Interviewer: The target is a DUF2283 domain-containing protein from Flavobacteriales.

Target sequence: MHQKINNIRLKISEDNSAVGYIYLENTEDKQERKVSKMIALSDVVNDYRGVPVYLDFNKDGHLMGIEIVG

Starting nanobody, numbered sequentially: QVKLEESGGGSVQTGGSLRLTCAASGRTSDILLMGWFRQAPGKEREFVSGIDDDGTSIGYADSVKGRFTISRDNAKNTVDLQMNSLKPEDTAIYYCAATDFYHPRMKPYLFEYWGQGTQVTVSS

Here is the predicted structure of the unmutated complex.
């Protein structure tokens, strides 16, 4: 049986359906729900050829979300 | 769970001033950021100004910097936007917005709660 992760949310931009955010946040700690560092996928993957993607981290290095900018 | 109510909109001539107030009610203890967006006819909703829950991080769109001032009153759960030196280009529906998840990009899709909007009209 596969375990479902209940905290994952997708929010799609009302103005552009190719733009969205995947929330991976699962903490009740208010201070952990602050993004302080964003890493573009294109900076990590040589010759990246996809839509712009950002990996968003809090100050403790937890991946809080993924921004997809189509 | 969070309700936002705007007030203070109206009509003013170029060079005039208006003060908008957003009152938050409900489950407000989790809010990390409150702010203002605006939307002119035929345009996308754009960020105007935001302020975090303790008032130490404040942001403004370049088009309003130096003319608009955001402030918050923690006892009243309100956020105010003082708009000075208004221009016809500031004409829009102004929306209060809030989020329990802080992101520095200030995009509308990163805000969970929205007011109904208040019209600001700046005539020549």
């Amino acid at each position: 049986m596969h375990q479902k992760i209940n905290n994952i949310r997708l929010k799609i931009s009302e103005d552009n359906s190719a733009v969205g955010y995947i929330y991976l946040e699962n903490t009740e700690d208010k201070q952990e729900r602050k993004v302080s560092k964003m890493i573009a996928l294109s900076d990590v993957v040589n010759d990246y050829r996809g839509v712009p993607v950002y990996l968003d981290f809090n100050k403790d290095g937890h991946l809080m979300g993924i921004e997809i900018v189509g | 769970q969070v309700k936002l109510e705007e007030s203070g909109g109206g009509s003013v001539q170029t060079g005039g001033s208006l003060r908008l107030t957003c009152a938050a009610s409900g489950r407000t203890s989790d809010i990390l950021l409150m702010g203002w967006f605006r939307q002119a006819p035929g345009k996308e909703r754009e960020f105007v100004s935001g302020i975090d829950d303790d008032g130490t991080s404040i942001g403004y769109a370049d088009s309003v910097k130096g003319r608009f001032t955001i402030s918050r009153d923690n006892a009243k759960n309100t956020v105010d936007l003082q708009m000075n030196s208004l221009k016809p280009e500031d004409t829009a529906i102004y929306y209060c917005a809030a989020t329990d998840f802080y992101h520095p990009r200030m995009k509308p899709y990163l805000f969970e709660y929205w007011g109904q909007g208040t019209q600001v009209t700046v005539s020549s």

Designer: All structures and effects here come from comparing computed predictions, and none is measured.

Interviewer: What does Tyr109→Gln/Glu112→Asp do to the nanobody?

Designer: It is disfavored by the calculation. In CDR3, Tyr109 rests on the target's Ser13, Val19 and Tyr21 and hydrogen-bonds to Glu67, while glutamine keeps only Ser13. Asp112 switches its salt bridge from target Arg9 to Lys11. Losing the ring may be the cost, though the mutations aren't separated.

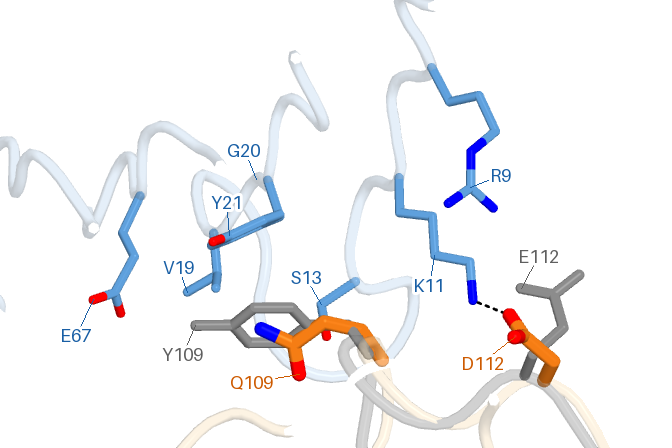
Tyr109→Gln/Glu112→Asp near target Arg9, Lys11, Val19, Tyr21 and Glu67, with old side chains gray, new ones orange and target residues blue. Here and below, any dashes link polar atoms that lie close in one sampled model; the text follows the consensus of the predictions, so the two can differ.

Interviewer: And Ser29→Tyr/Asp53→Ser?

Designer: The calculation is indifferent, so the start remains the reference. Position 29, in CDR1, hydrogen-bonds to target Lys30 through backbone, which tyrosine preserves. Ser53, in CDR2, gives up the salt bridge to that lysine, suggesting it is dispensable.

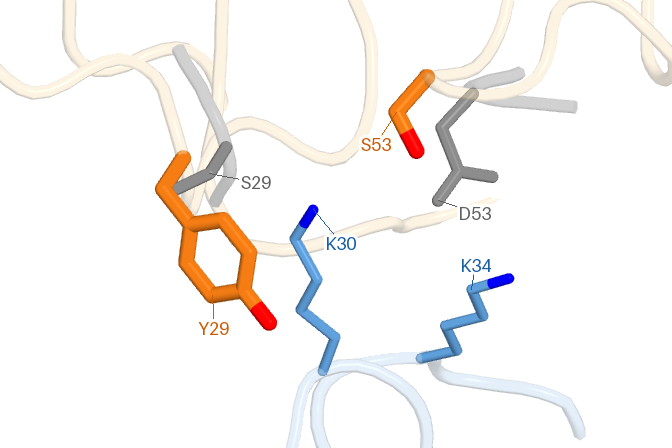
Ser29→Tyr/Asp53→Ser beside target Lys30 and Lys34.

Interviewer: What about Leu32→Asn/Arg105→Tyr?

Designer: That variant is disfavored, and the model cannot place it reliably. Leu32 lies against the target's Lys30, Arg33 and Lys34, while Arg105 pairs with its Glu67. Losing either the hydrophobic cover or the charge could be responsible.

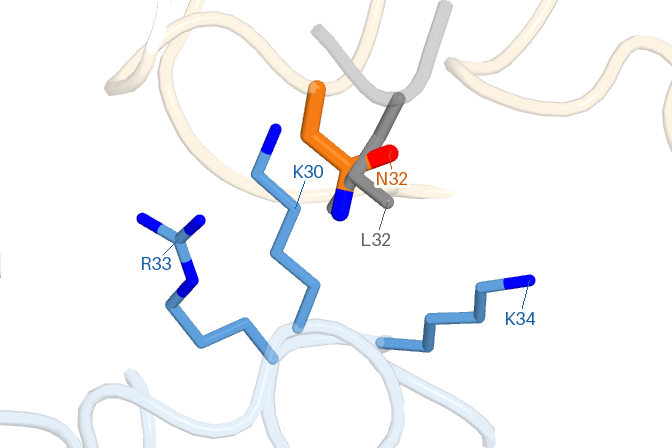
Leu32→Asn with target Lys30, Arg33 and Lys34.

Interviewer: How does Asp53→Arg/Tyr109→Gln fare?

Designer: The calculation strongly disfavors it and gives no dependable binding mode. Arginine would bring positive charge toward target Lys30, and glutamine again removes the ring at 109. Both are plausible liabilities.

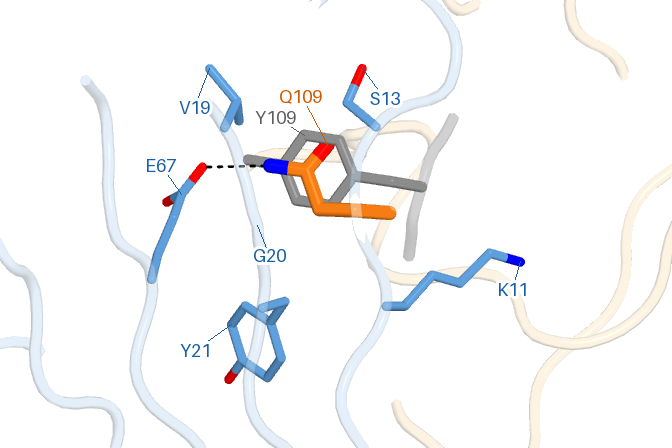
Tyr109→Gln near target Ser13, Val19, Tyr21 and Glu67.

Interviewer: And Tyr102→Arg/Arg105→Tyr?

Designer: Disfavored, with the docking again uncertain. Tyr102 pairs its backbone with target Arg33 and Val35 and leans on Lys34, so an arginine might be repelled there. The variant also removes Arg105's positive charge beside target Glu67.

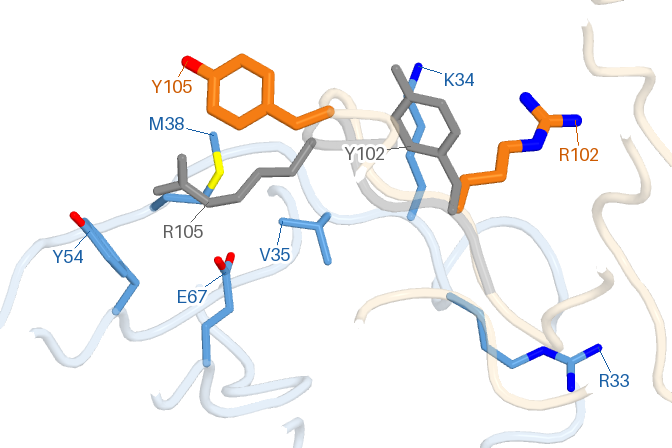
Tyr102→Arg/Arg105→Tyr among target Arg33, Lys34, Val35, Met38, Tyr54 and Glu67.

Interviewer: What happens with Asp100→Glu/Glu112→Asp?

Designer: It is favored by the calculation and becomes the reference. Both CDR3 positions stay acidic, suiting their basic neighbors. Glu100 keeps the backbone hydrogen bond to target Arg33, and Asp112 trades Arg9 for Lys11. Tyr109 gains contact with target Gly20 but loses its bond to Glu67. These exchanges don't clearly explain the gain.

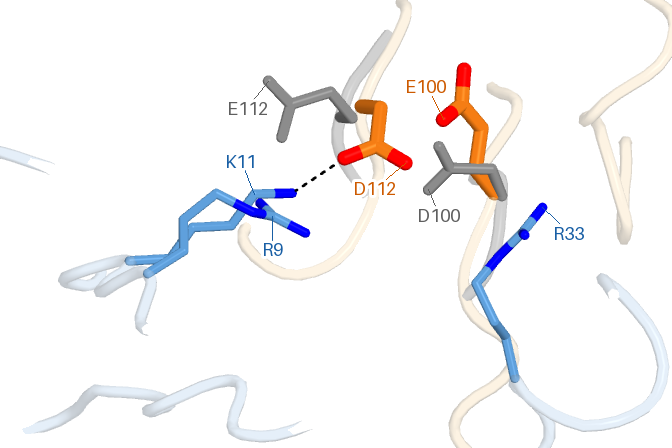
Asp100→Glu/Glu112→Asp with target Arg9, Lys11 and Arg33.

Interviewer: What about Tyr109→Phe alone?

Designer: It makes no appreciable difference, so tyrosine stays. Phenylalanine covers the same target residues, Lys11, Ser13, Val19 and Gly20, and adds Tyr21. In this setting the hydroxyl seems expendable.

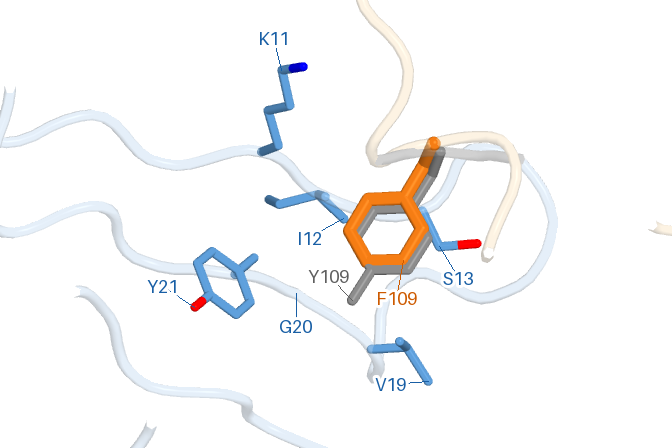
Tyr109→Phe against target Lys11, Ser13, Val19, Gly20 and Tyr21.

Interviewer: And Glu100→Gln/Leu110→Phe?

Designer: The calculation rates it level with the reference, which stands. Gln100 keeps the backbone bond to target Arg33, which needs no charge, and Phe110 sits on target Tyr21 as leucine does. Asp112 loses its salt bridge, perhaps offset by new backbone bonds nearby.

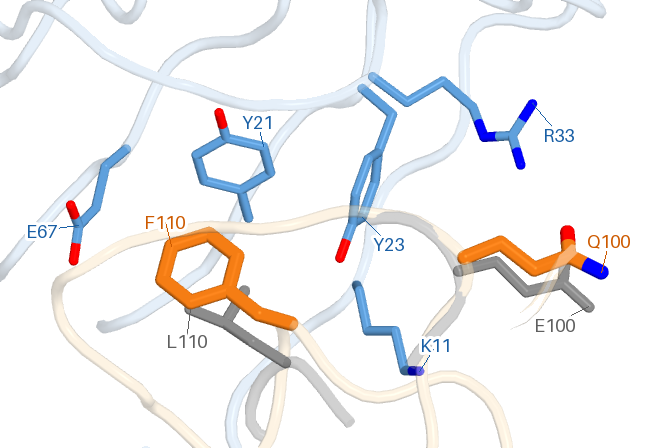
Glu100→Gln/Leu110→Phe near target Tyr21 and Arg33.

Interviewer: How about Arg105→Trp/Tyr109→Leu?

Designer: This pair is disfavored. Tryptophan still touches target Met38 but cannot form arginine's salt bridge with Glu67. Leu109 keeps tyrosine's contacts and adds target Ile12 and Tyr21. That makes position 105 the likelier cause, even though the nanobody's Lys107 steps in to pair with Glu67.

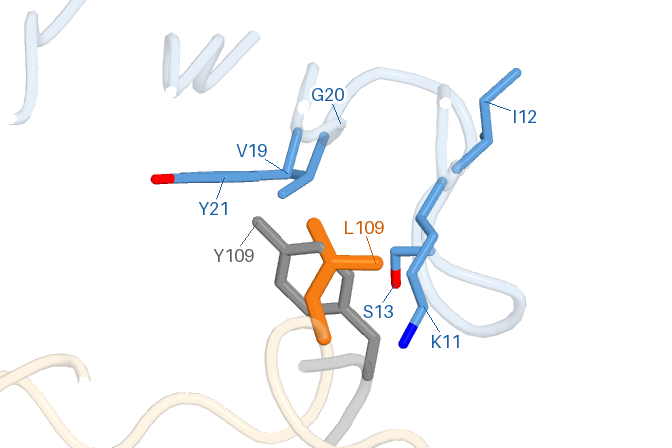
Tyr109→Leu beside target Lys11, Ile12, Ser13, Val19, Gly20 and Tyr21.

Interviewer: What does Phe101→Tyr/Lys107→Arg do?

Designer: The calculation favors it, and both CDR3 mutations enter the reference. Tyr101 stays against target Tyr23, Arg33 and Met64, gives up Tyr21 and Val35, and adds a hydrogen bond to Met64's backbone. Lys107 has no consistent partner, whereas Arg107 forms a salt bridge with target Glu67. Either new polar link could help.

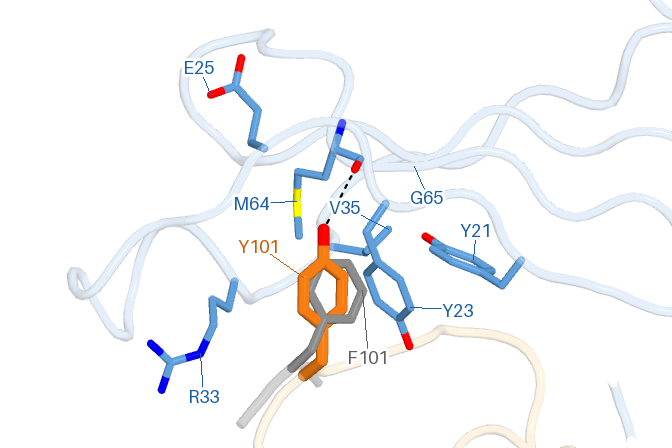
Phe101→Tyr among target Tyr21, Tyr23, Arg33, Val35 and Met64.

Interviewer: And Asp53→Glu/Arg107→Lys?

Designer: It is disfavored, although both charges are conserved. Asp53 now bridges target Lys30 and Lys34, while the longer glutamate reaches only Lys34. Lys107 retains the Glu67 salt bridge. Arginine's broader hydrogen-bonding group may suit that site better, but the contacts don't settle the cause.

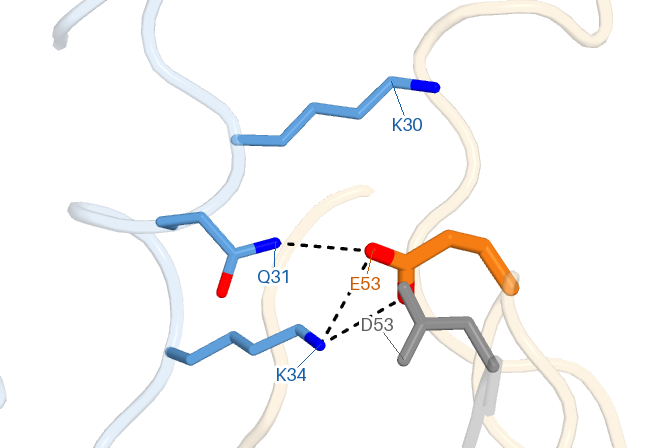
Asp53→Glu near target Lys30, Gln31 and Lys34.

Interviewer: What about Tyr109→Trp?

Designer: That single mutation is strongly disfavored by the calculation. Tryptophan covers the same patch but loses the hydrogen bonds tyrosine now makes to target Glu67 and the Gly20 backbone. Tyr102's backbone pairing with target Arg33 and Val35 also disappears. Since phenylalanine was tolerated earlier, I infer that the extra bulk displaces CDR3.

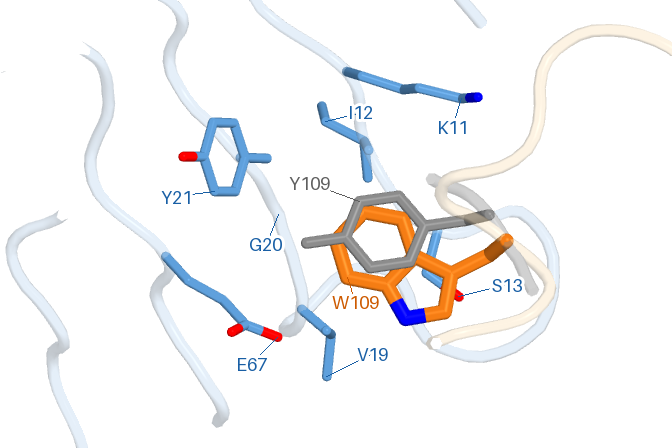
Tyr109→Trp with target Lys11, Ser13, Val19, Gly20, Tyr21 and Glu67.

Interviewer: And Arg105→Phe/Leu110→Ile?

Designer: The calculation disfavors it by a wide margin. Phe105 keeps contact with target Met38 and Tyr54 but forfeits salt bridges to Asp56 and Glu67. Ile110 still meets target Tyr21, and Tyr102's backbone pairing is lost. An uncharged ring probably suits that acidic site poorly, though isoleucine may contribute.

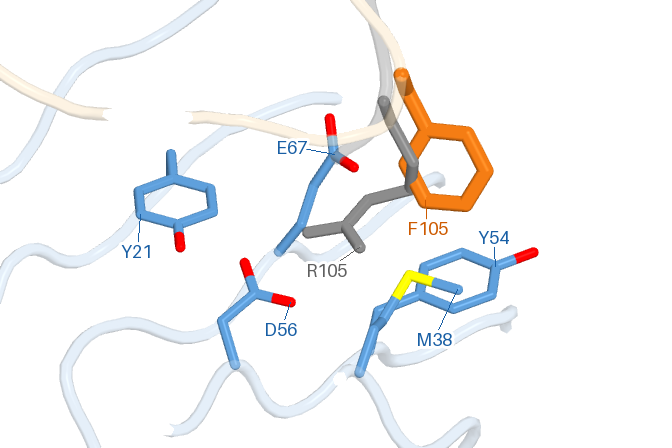
Arg105→Phe among target Met38, Tyr54, Asp56 and Glu67.

Interviewer: How does Leu32→Met compare?

Designer: It comes out about even, and leucine is retained. Methionine still lies along target Lys30 and Lys34 but lets go of Arg33. Either hydrophobic side chain can apparently cover the lysines' carbon stems.

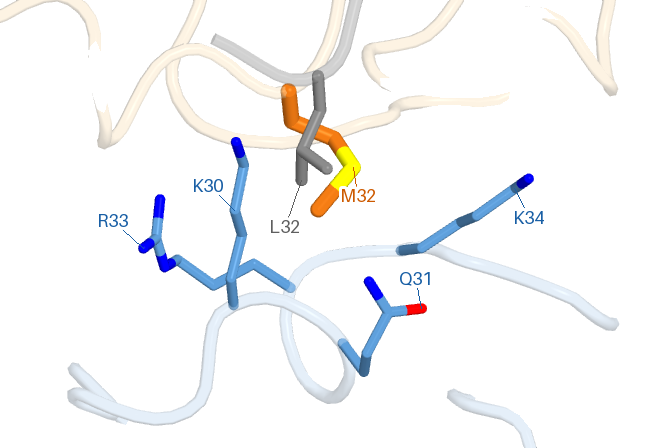
Leu32→Met beside target Lys30, Arg33 and Lys34.

Interviewer: What about Tyr102→Val?

Designer: It is favored by the calculation and joins the reference. Valine preserves the backbone pairing with target Arg33 and Val35 and the contact with Lys34. Elsewhere, Tyr101 gains a hydrogen bond to target Arg9, while Asp53 releases Lys30. Valine's preference for extended backbone may support the pairing, though the contacts alone don't show why it helps.

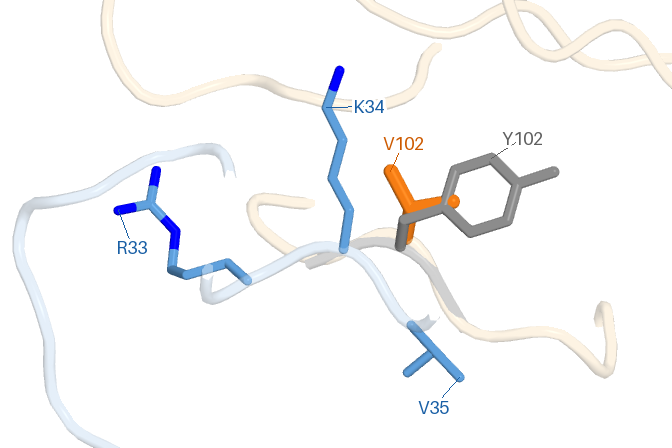
Tyr102→Val alongside target Arg33, Lys34 and Val35.

Interviewer: And Leu32→Tyr/Tyr109→Ala?

Designer: Heavily disfavored, with no trustworthy placement on the target. Alanine is too small to replace Tyr109's cover of target Val19, Gly20 and Tyr21, and a ring at 32 might crowd the target's Lys30 to Lys34 stretch. Their effects can't be told apart.

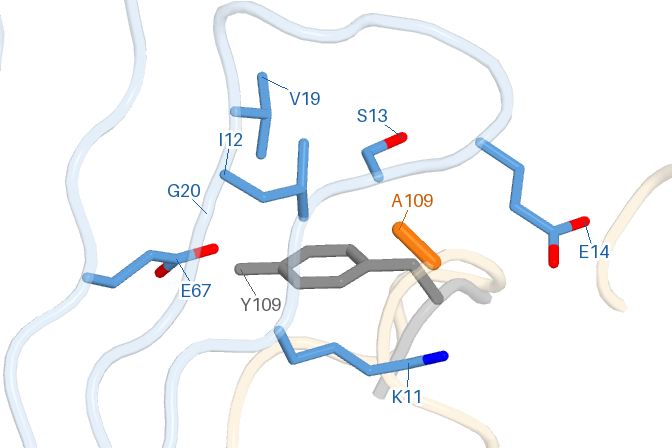
Tyr109→Ala near target Lys11, Ser13, Val19, Gly20 and Glu67.

Interviewer: What does Pro104→Leu/Arg107→Leu do?

Designer: The calculation disfavors it. Pro104 nestles against target Val35, Met38 and Asp56, while leucine keeps Val35 and shifts to Lys37. Leu107 only grazes target Glu67, losing the salt bridge, and Arg105 loses its bridge to Asp56. A looser loop and the missing charge could both matter.

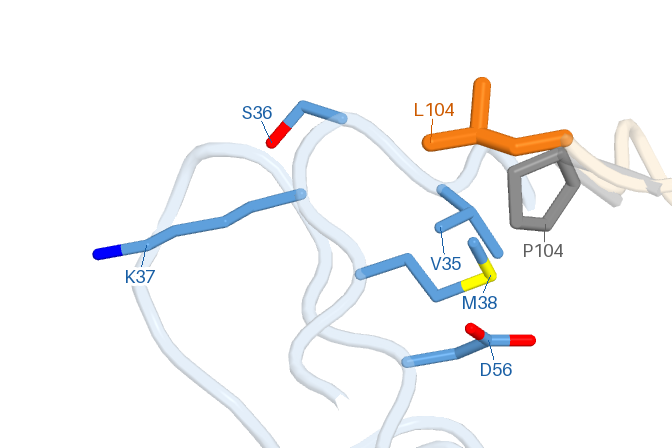
Pro104→Leu among target Val35, Lys37, Met38 and Asp56.

Interviewer: Which design is best overall?

Designer: The one carrying Asp100→Glu/Phe101→Tyr/Tyr102→Val/Lys107→Arg/Glu112→Asp, all in CDR3. The calculation strongly favors it over the start and models its interface confidently.

Its sequence is: QVKLEESGGGSVQTGGSLRLTCAASGRTSDILLMGWFRQAPGKEREFVSGIDDDGTSIGYADSVKGRFTISRDNAKNTVDLQMNSLKPEDTAIYYCAATEYVHPRMRPYLFDYWGQGTQVTVSS

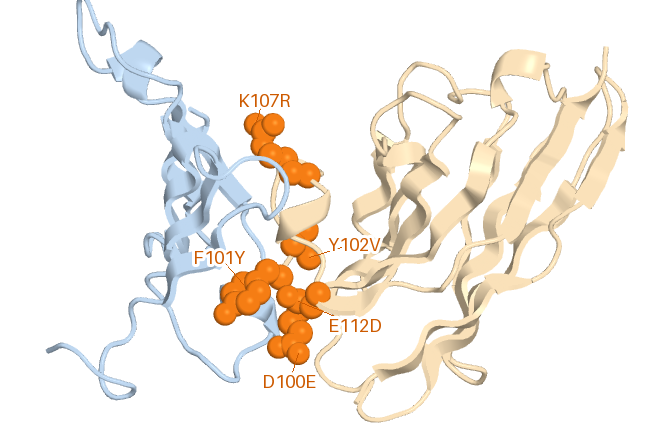
The final complex, with the target pale blue, the nanobody pale orange and side chains that differ from the start as orange spheres.

Interviewer: So what does this target want from a binder?

Designer: The predictions favor a CDR3 that pairs its backbone with target Arg33 and Val35, with valine preferred to tyrosine at 102. Around it, the best design has Tyr101 and His103 against target Tyr23, Pro104 against Val35 and Met38, and a hydrophobic side chain at 110 on Tyr21. Position 109 suits a tyrosine or phenylalanine ring over target Val19 and Gly20.

They also favor complementary charges: arginines at 105 and 107 for the target's acidic Asp56 and Glu67 patch, and aspartates at 52 to 54 near target Lys34 and at 112 near Lys11, although individual acidic contacts seem dispensable. Leucine or methionine at 32 covers the target's Lys30 and Lys34.

The clearest thing to avoid is tryptophan at 109. On evidence from paired mutations only, the predictions also argue against aromatics at 105, glutamine or alanine at 109, leucines at 104 and 107, and arginines facing the target's basic stretch from Lys30 to Lys34.